The surface this antibody Fv covers is a helix and a neighbouring strand on a bacterial transcription regulator, an AsnC/Lrp ligand binding domain-containing protein. The helix exposes hydrophobic side chains alongside a lysine and an arginine, while the strand offers threonines, leucines and backbone groups available for hydrogen bonding.

Target sequence: MTKGYLLIKLVPGLEGEALSQIRATQGVVDVTLVFGQWDAIAVAEAKTLFELTKIVVGEIRGVQGVQDTTTLLEAEL

Starting design: VH: QVQLQESGPGLVKPSQTLSLTCSFSGFSSSTSLSVIGWIRQPSGKGLEWLAHIFFNDEKYYNPSLKSRLTISKDTSKNQVSLKITSVTAADTAVYFCAHIGPTVSEGSYWGQGTLVTVSS VL: DIQMTQSTSSLSASVGDRVTITCRASQSIRKALNWYQQKPGKAVKLLIYYASSLQSGVPSRFSGSGSGTDYTLTISSLQQEDFATYFCQQLWDQPMTFGQGTKLEIK

The predicted pose of the binder on its target:
Amino acid sequence: MTKGYLLIKLVPGLEGEALSQIRATQGVVDVTLVFGQWDAIAVAEAKTLFELTKIVVGEIRGVQGVQDTTTLLEAEL
Amino acid sequence: QVQLQESGPGLVKPSQTLSLTCSFSGFSSSTSLSVIGWIRQPSGKGLEWLAHIFFNDEKYYNPSLKSRLTISKDTSKNQVSLKITSVTAADTAVYFCAHIGPTVSEGSYWGQGTLVTVSS
Amino acid sequence: DIQMTQSTSSLSASVGDRVTITCRASQSIRKALNWYQQKPGKAVKLLIYYASSLQSGVPSRFSGSGSGTDYTLTISSLQQEDFATYFCQQLWDQPMTFGQGTKLEIK
């Protein structure tokens, strides 16, 4: 499994609906609202990086209220 | 600033193996879902995607060419290589390496291209 | 394979014209589409990513739109430096195929 941390910008006023849809997305294992230059962090898992890109592009970016995303991959020390 | 440079043999004889190297620099942590890929363009023709490699070593090949293609990386040298076996005149093209993301934060950056001619 | 079709291979226009270039996918690509500009002797340049997002450093006269299978690149007021060949590429599924290209020529 490949794990990604999605940094998400949300449209003000649509956070609740967007977070609900993001949490319901297959492959998304957690979503946390945060303070700072990003509005939420989602954790997603897939078998391959290519499958992870489909979750991001095909599901998360299409959610009403999602303005932008950046994906960070889990690093191993 | 992301920079990519292709290196190749210029001239290759039919049936030989074509070897290409892409040297790159300037990547940042925000490119985590991006890939280094190889694209070719025969003279006066369109662009053909050949292969790409993720930094975690996931590799994907154009299915019509897969039996002849091998992509690999050398992280210590910041290089990605492509080999094409059993070349013919149909493999004559300009070969580009590119930093391309299926998801986008950083956009796409291409090398200048290197011409490879397959001729007796 | 997802085939990308640019129905117009060559287009003539004058400086100042509004130009549209179209690209059609053989199946839905979920806006996973890039537009590129290629000039002779120059590196291929990304203009638009994710169908409609403008790449940094690209003039605002360039814009993209579309969804599903149908996508367009628009140049709102053509400049001399915009005469080039334009390619679309889908990034949804393997192989990440390109359109055949549209050459924009001076009239």
């Amino acid at each position: 499994m490949t794990k990604g941390y999605l940094l998400i910008k949300l449209v003000p006023g649509l956070e609740g609906e967007a977070l609900s849809q993001i949490r319901a997305t297959q492959g998304v294992v957690d979503v946390t609202l945060v303070f700072g230059q990003w509005d939420a962090i989602a954790v997603a898992e897939a078998k391959t990086l290519f499958e992870l890109t489909k979750i991001v592009v095909g599901e998360i970016r299409g959610v009403q209220g999602v303005q932008d995303t950046t994906t960070l991959l889990e690093a191993e020390l | 600033q992301v920079q990519l440079q292709e290196s190749g043999p210029g001239l290759v004889k039919p049936s030989q193996t074509l070897s290409l190297t892409c040297s790159f620099s300037g990547f940042s942590s925000s490119t985590s879902l991006s890939v280094i890929g190889w694209i070719r363009q025969p003279s006066g023709k369109g662009l053909e995607w050949l292969a790409h490699i993720f930094f975690n070593d996931e590799k994907y090949y154009n299915p019509s060419l897969k039996s002849r293609l091998t992509i690999s990386k050398d992280t210590s040298k910041n290089q990605v290589s492509l080999k094409i076996t059993s070349v013919t005149a149909a493999d004559t093209a300009v070969y580009f390496c590119a930093h391309i993301g299926p998801t986008v934060s950083e956009g796409s950056y291409w090398g200048q291209g290197t011409l490879v001619t397959v001729s007796s | 394979d997802i085939q990308m079709t640019q129905s117009t291979s060559s287009l003539s226009a004058s400086v100042g014209d509004r130009v549209t270039i179209t690209c059609r996918a053989s199946q839905s690509i979920r806006k996973a589409l890039n537009w590129y500009q290629q000039k002779p002797g120059k590196a291929v340049k990304l203009l638009i990513y994710y169908a409609s997002s403008l790449q940094s450093g690209v003039p605002s006269r360039f814009s993209g739109s579309g969804s599903g299978t149908d996508y367009t690149l628009t140049i709102s007021s053509l400049q001399q430096e915009d005469f080039a060949t334009y390619f679309c590429q889908q990034l949804w599924d393997q192989p990440m195929t390109f359109g055949q290209g549209t050459k924009l020529e001076i009239k």

All structures and binding effects here are computed, not measured, and may be mistaken. Numbering runs sequentially along each chain and follows no antibody scheme.

At the start, heavy-chain CDR-H2 sits over target Leu49 and Phe50 at the beginning of the helix, and CDR-H1 reaches across to Thr71 and Leu73 on the target strand. CDR-H3 meets the middle of the helix, and the light-chain loops follow it from target Phe50 to Arg61. Each mutant is made from the working design, meaning the best so far, and is compared with it.

Changing heavy-chain Leu33 to Thr leaves predicted binding essentially unchanged. This CDR-H1 leucine bridges target Leu49, Thr53 and Thr71, whereas threonine touches only the strand, at Thr71 and Leu73. Heavy-chain Ser32 also loses its hold on the strand. A smaller side chain seems tolerable here, but it brings no advantage, so leucine stays.

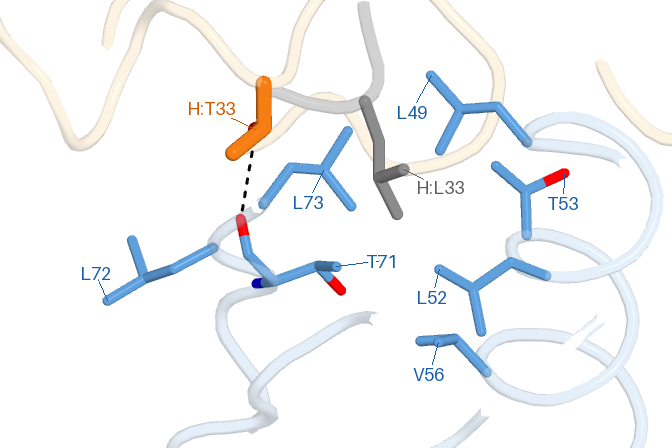
Heavy-chain Leu33 (gray, the old side chain) to Thr (orange, the new one), with target residues in blue, including Leu49, Thr53, Thr71 and Leu73. Throughout, dashed lines are the polar contacts of just the one model drawn; the text goes by what most predictions agree on, which may be fewer bonds.

Heavy-chain Glu58 to Ala makes a far poorer predicted binder. The CDR-H2 glutamate lies against target Thr48 and Leu49 and hydrogen bonds to the backbone of Leu49 and Phe50. A carboxylate is well suited to capping the free NH groups at the start of a helix. Alanine cannot do that, which may be why this mutant cannot be placed reliably on the target.

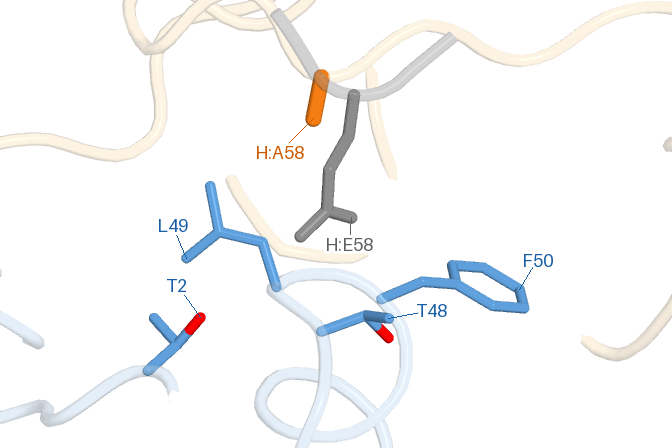
Heavy-chain Glu58 to Ala, overlaid on the earlier pose, beside target Thr48, Leu49 and Phe50.

With heavy-chain Val104 to Gly, predicted binding is improved, and this becomes the working design. The CDR-H3 valine only grazes target Arg61, and glycine has no consistent contact. Heavy-chain Pro102 also lets go of target Thr53, and light-chain Trp92 of target Val57. The contacts do not explain the gain, though glycine may let the loop adopt a more comfortable shape.

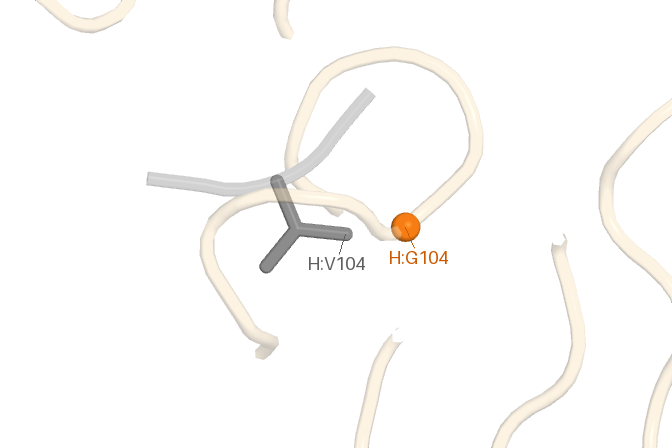
Heavy-chain Val104 to Gly, with the old binder overlaid on the new pose and no target residue near enough to show.

The heavy-chain Ser105 to Ile mutant scores below the working design. Serine, in CDR-H3, just brushes target Val57 and Arg61, while isoleucine rests against both. More contact is therefore no guarantee of a better prediction. Possibly the branched hydrophobic side chain constrains the loop or is a poor neighbour for the arginine's charge.

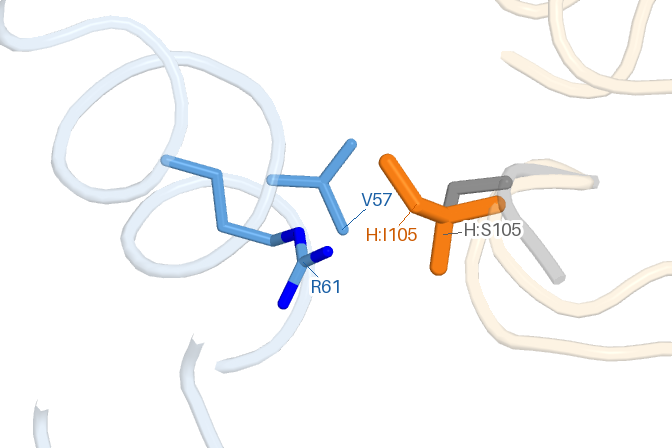
Heavy-chain Ser105 to Ile, next to target Val57 and Arg61.

Predicted affinity is lower for heavy-chain Leu33 to Arg. In the current working design, leucine lies among target Thr53, Val56, Thr71 and Leu73, and arginine keeps only Thr71. Elsewhere, heavy-chain Pro102 regains target Thr53 and light-chain Met96 meets target Phe50, but light-chain Arg30 loses its hydrogen bond to target Gly58. Since threonine is tolerated, the likely problem is a long, charged side chain between helix and strand.

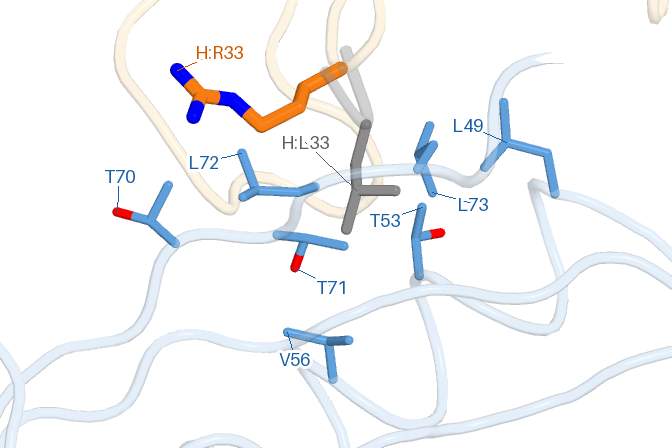
Heavy-chain Leu33 to Arg, among target residues including Thr53, Val56, Thr71 and Leu73.

Changing heavy-chain Phe54 to Lys sharply reduces predicted binding. The CDR-H2 ring covers target Leu49 and Phe50, and with lysine no dependable binding arrangement emerges. This hydrophobic patch probably needs a nonpolar partner, and a flexible chain ending in a charge is a poor substitute for a flat ring.

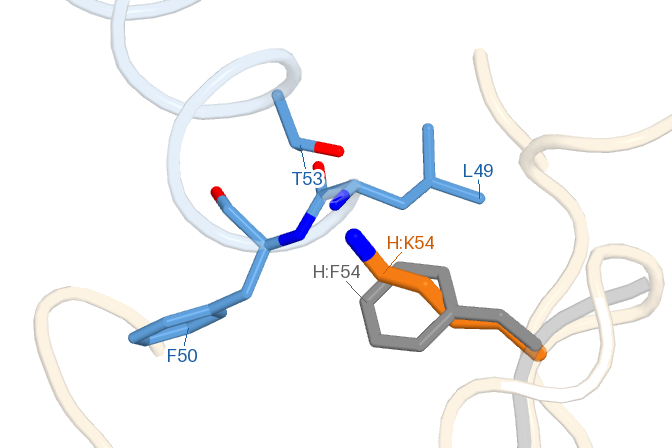
Heavy-chain Phe54 to Lys, overlaid on the earlier pose, with target Leu49, Phe50 and Thr53.

Heavy-chain Glu58 to Arg underperforms badly in silico. As with alanine, the model finds no convincing placement for the Fv. Arginine has plenty of length, but its side chain donates hydrogen bonds where the backbone of target Leu49 and Phe50 presumably needs an acceptor. Both results point to the glutamate's carboxylate as the important feature.

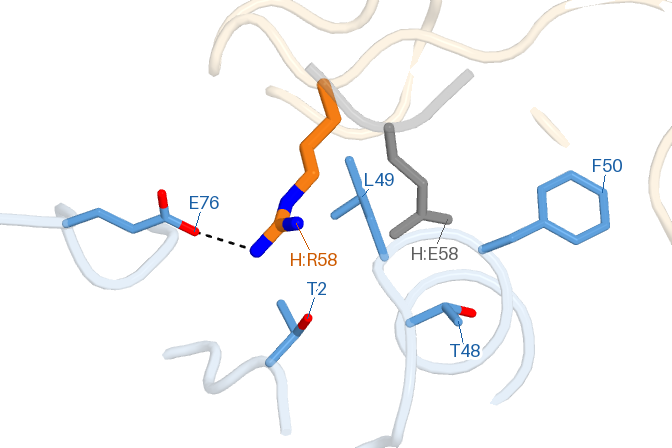
Heavy-chain Glu58 to Arg, with target Thr2, Thr48, Leu49, Phe50 and Glu76.

Light-chain Arg30 to Gly scores about level with the working design and is not kept. The CDR-L1 arginine hydrogen bonds to the backbone of target Gly58 and forms a salt bridge with target Glu59. Glycine does neither, and the bridge from light-chain Asp93 to target Lys54 disappears too. The contacts do not show why this costs so little, although water often competes effectively for exposed polar groups.

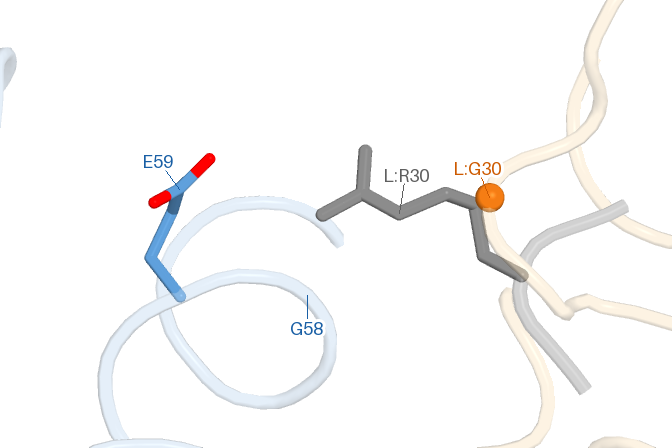
Light-chain Arg30 to Gly, near target Gly58 and Glu59.

Predicted binding is about the same after changing heavy-chain Asn56 to Leu. This CDR-H2 position trades a contact with target Leu49 for one with target Leu73. Exchanging one leucine neighbour for another appears to be an even swap, and the working design keeps asparagine.

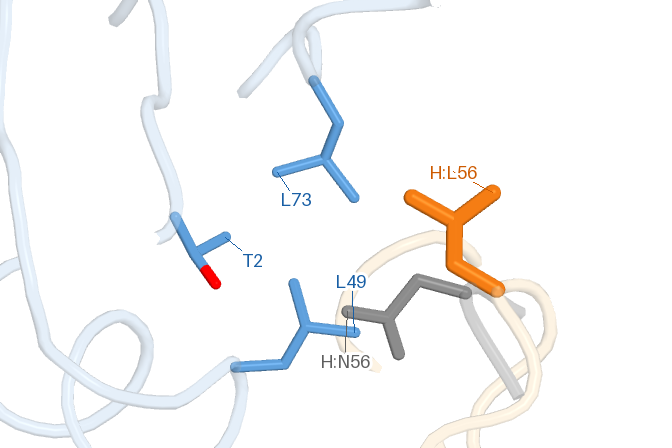
Heavy-chain Asn56 to Leu, with target Thr2, Leu49 and Leu73.

The light-chain Trp92 to Asp mutant is a poorer predicted binder. The CDR-L3 tryptophan lies over target Lys54 and Gly58, where glycine leaves room on the helix for a broad ring. Aspartate makes only glancing contact with target Phe50 and Lys54. Any attraction to the lysine apparently fails to repay the lost packing.

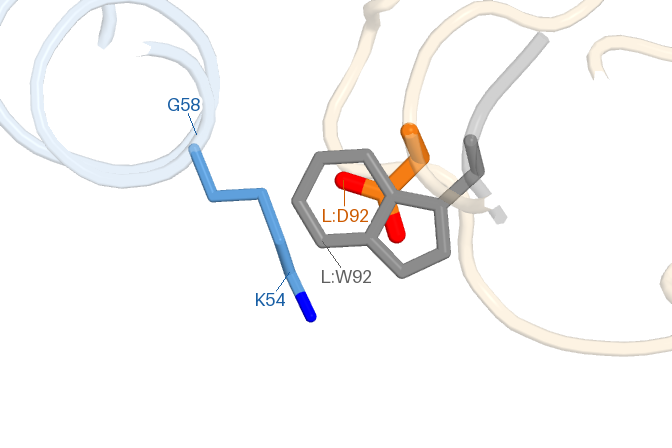
Light-chain Trp92 to Asp, beside target Lys54 and Gly58.

Light-chain Tyr50 to Phe makes no clear difference to predicted affinity, so tyrosine remains. Either ring at this CDR-L2 position leans on target Val57, suggesting that the hydroxyl contributes little. Light-chain Arg30 loses its hydrogen bond to target Gly58, again without an evident penalty.

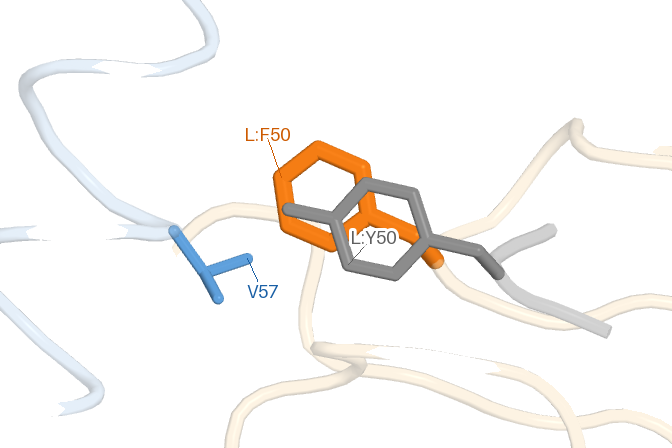
Light-chain Tyr50 to Phe, next to target Val57.

With light-chain Trp92 to Glu, predicted affinity is much lower. The ring's cover over target Lys54 and Gly58 is gone, and glutamate finds no lasting partner. Heavy-chain Tyr60 also leaves target Phe50, while heavy-chain Leu33 and Pro102 pick up target Leu52 and Thr53, respectively. Both acidic replacements fall short, so this site probably values a large ring over a complementary charge.

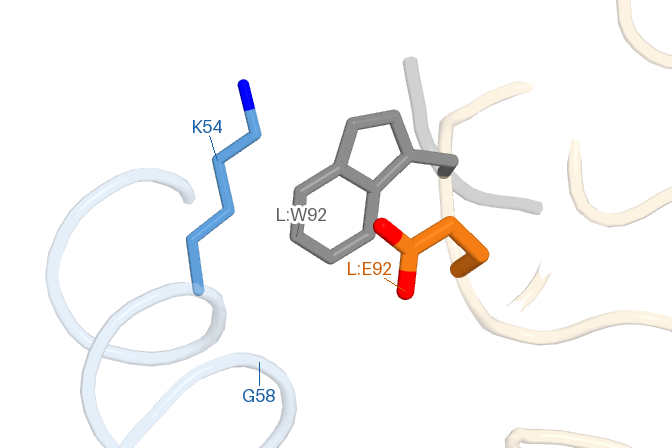
Light-chain Trp92 to Glu, beside target Lys54 and Gly58.

Heavy-chain Thr103 to Asp outperforms the working design in silico and is carried forward with Gly104. The CDR-H3 threonine sits against target Thr53 and Val57, whereas aspartate lightly skims these along with Val56, Arg61 and Thr71. Packing appears between heavy-chain Pro102 and target Thr53, light-chain Arg30 and target Gly58, and light-chain Trp92 and target Val57. Meanwhile, light-chain Arg30 gives up target Glu59, and light-chain Tyr50 leaves target Val57. The benefit may come from this wider resettling, since aspartate has no firm contact yet to explain it.

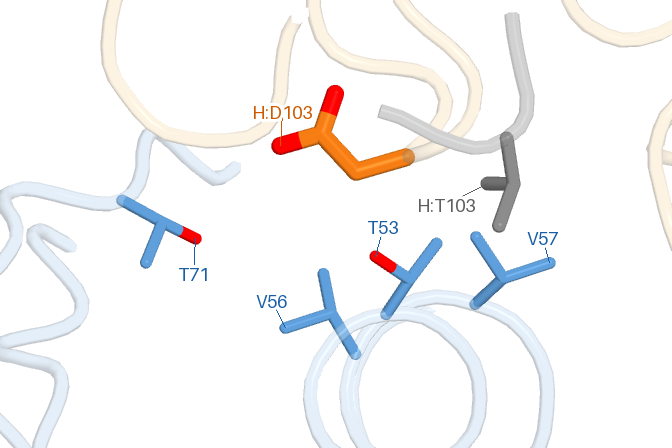
Heavy-chain Thr103 to Asp, with the old binder overlaid on the new pose, near target Thr53, Val56, Val57 and Thr71.

The light-chain Ala32 to Val mutant scores far below the new working design. Alanine, in CDR-L1, scarcely reaches target Val57, and valine presses against it. At the same time, light-chain Arg30 stops packing against target Gly58, and heavy-chain Ser32 loses its hydrogen bond to target Thr71. The extra bulk may act as a wedge that disturbs the fit of both chains.

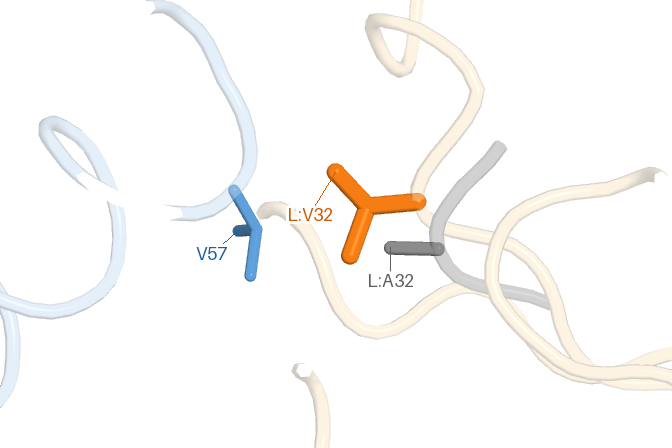
Light-chain Ala32 to Val, next to target Val57.

Predicted binding is greatly reduced by light-chain Tyr50 to Trp. Tyrosine now rests on target Arg61, and tryptophan does the same, so the contacts leave the drop unexplained. Given that phenylalanine is tolerated, a reasonable guess is that the larger double ring fits this space poorly.

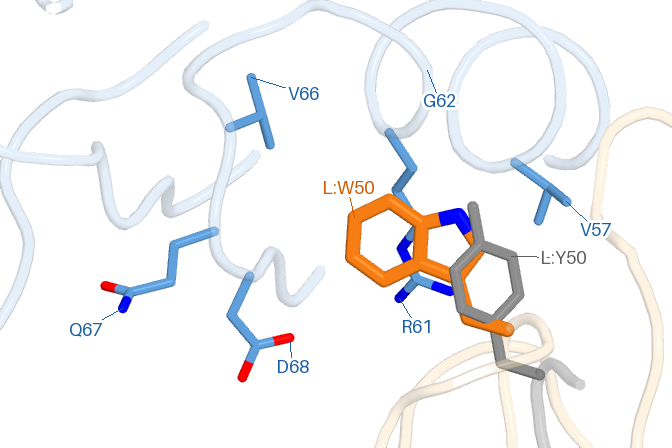
Light-chain Tyr50 to Trp, with target residues including Val57, Arg61, Gly62 and Val66.

Changing light-chain Asp93 to Ser lowers predicted affinity. The CDR-L3 aspartate forms a salt bridge with target Lys54, while serine merely brushes target Phe50. Heavy-chain Leu33 gains target Leu73, without making up the difference. The lost charge is the likely cause, with the caveat that the same bridge vanishes at no clear cost in the light-chain Arg30 to Gly mutant.

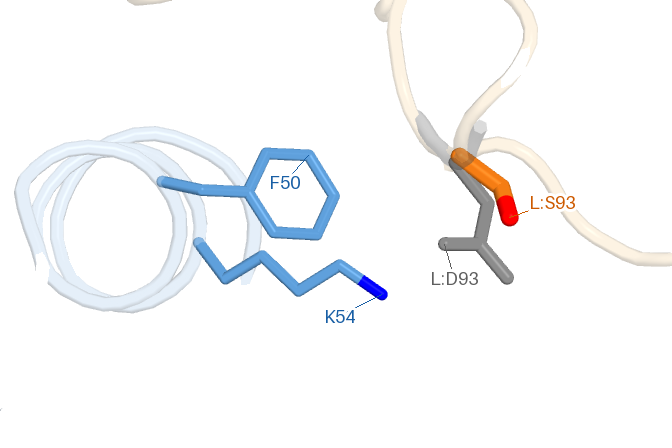
Light-chain Asp93 to Ser, near target Phe50 and Lys54.

Heavy-chain Pro102 to Leu gives a better predicted binder and joins the working design. Both residues contact target Thr53, so the visible differences lie elsewhere. Heavy-chain Asp103 now hydrogen bonds to the backbone of target Thr71, heavy-chain Ser105 bonds to target Thr70, and heavy-chain Leu33 reaches target Leu73. In exchange, heavy-chain Ser32 loses its bond to target Thr71, heavy-chain Tyr60 leaves target Phe50, and light-chain Arg30 no longer packs against target Gly58. Removing proline's backbone constraint plausibly lets CDR-H3 engage the strand.

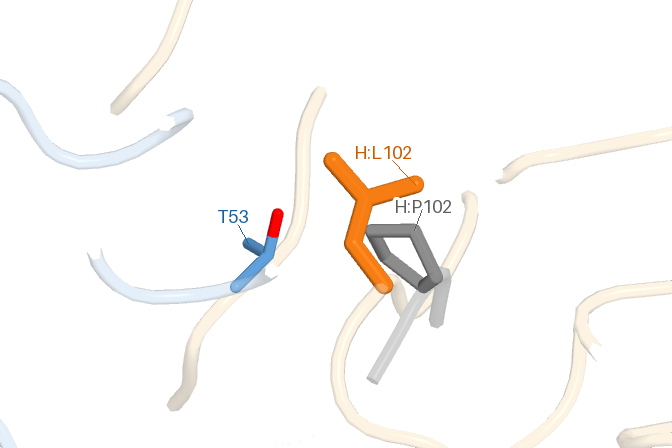
Heavy-chain Pro102 to Leu, beside target Thr53.

The best design overall combines heavy-chain Val104 to Gly, Thr103 to Asp and Pro102 to Leu, all in CDR-H3. Its predicted binding is far better than that of the start, and its interface is modelled with confidence.

Final design: VH: QVQLQESGPGLVKPSQTLSLTCSFSGFSSSTSLSVIGWIRQPSGKGLEWLAHIFFNDEKYYNPSLKSRLTISKDTSKNQVSLKITSVTAADTAVYFCAHIGLDGSEGSYWGQGTLVTVSS VL: DIQMTQSTSSLSASVGDRVTITCRASQSIRKALNWYQQKPGKAVKLLIYYASSLQSGVPSRFSGSGSGTDYTLTISSLQQEDFATYFCQQLWDQPMTFGQGTKLEIK

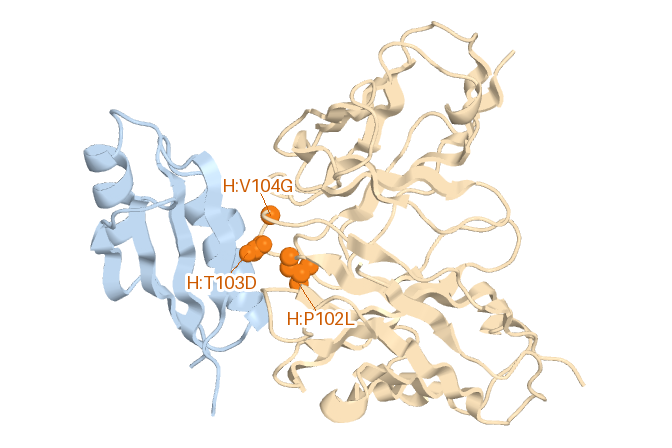
The whole final complex, with the target pale blue, the binder pale orange and the side chains that differ from the start as orange spheres.

Against this target, the predictions favor a firm hold on the start of the helix, with heavy-chain Glu58 meeting the backbone of target Leu49 and Phe50 and heavy-chain Phe54 covering their side chains. Further along, they favor the broad ring of light-chain Trp92 over target Lys54, Val57 and Gly58, with light-chain Asp93 supplying the charge partner for that lysine. Between helix and strand, heavy-chain position 33 suits a modest, uncharged residue such as leucine or threonine.

In heavy-chain CDR-H3, the favored run is Leu102, Asp103, Gly104 and Ser105. In the final model, the leucine rests on target Thr53, the aspartate and serine hydrogen bond to target Thr71 and Thr70, and the glycine backbone bonds to target Arg61. Heavy-chain position 56 and light-chain position 30 look more forgiving, though each is tested with only one alternative.

The predictions argue against removing the helix-capping carboxylate, or putting charges in place of heavy-chain Leu33, heavy-chain Phe54 or light-chain Trp92. They also discourage extra bulk near target Val57 and Arg61, where they favor small side chains at light-chain position 32 and heavy-chain position 105, and a single aromatic ring at light-chain position 50.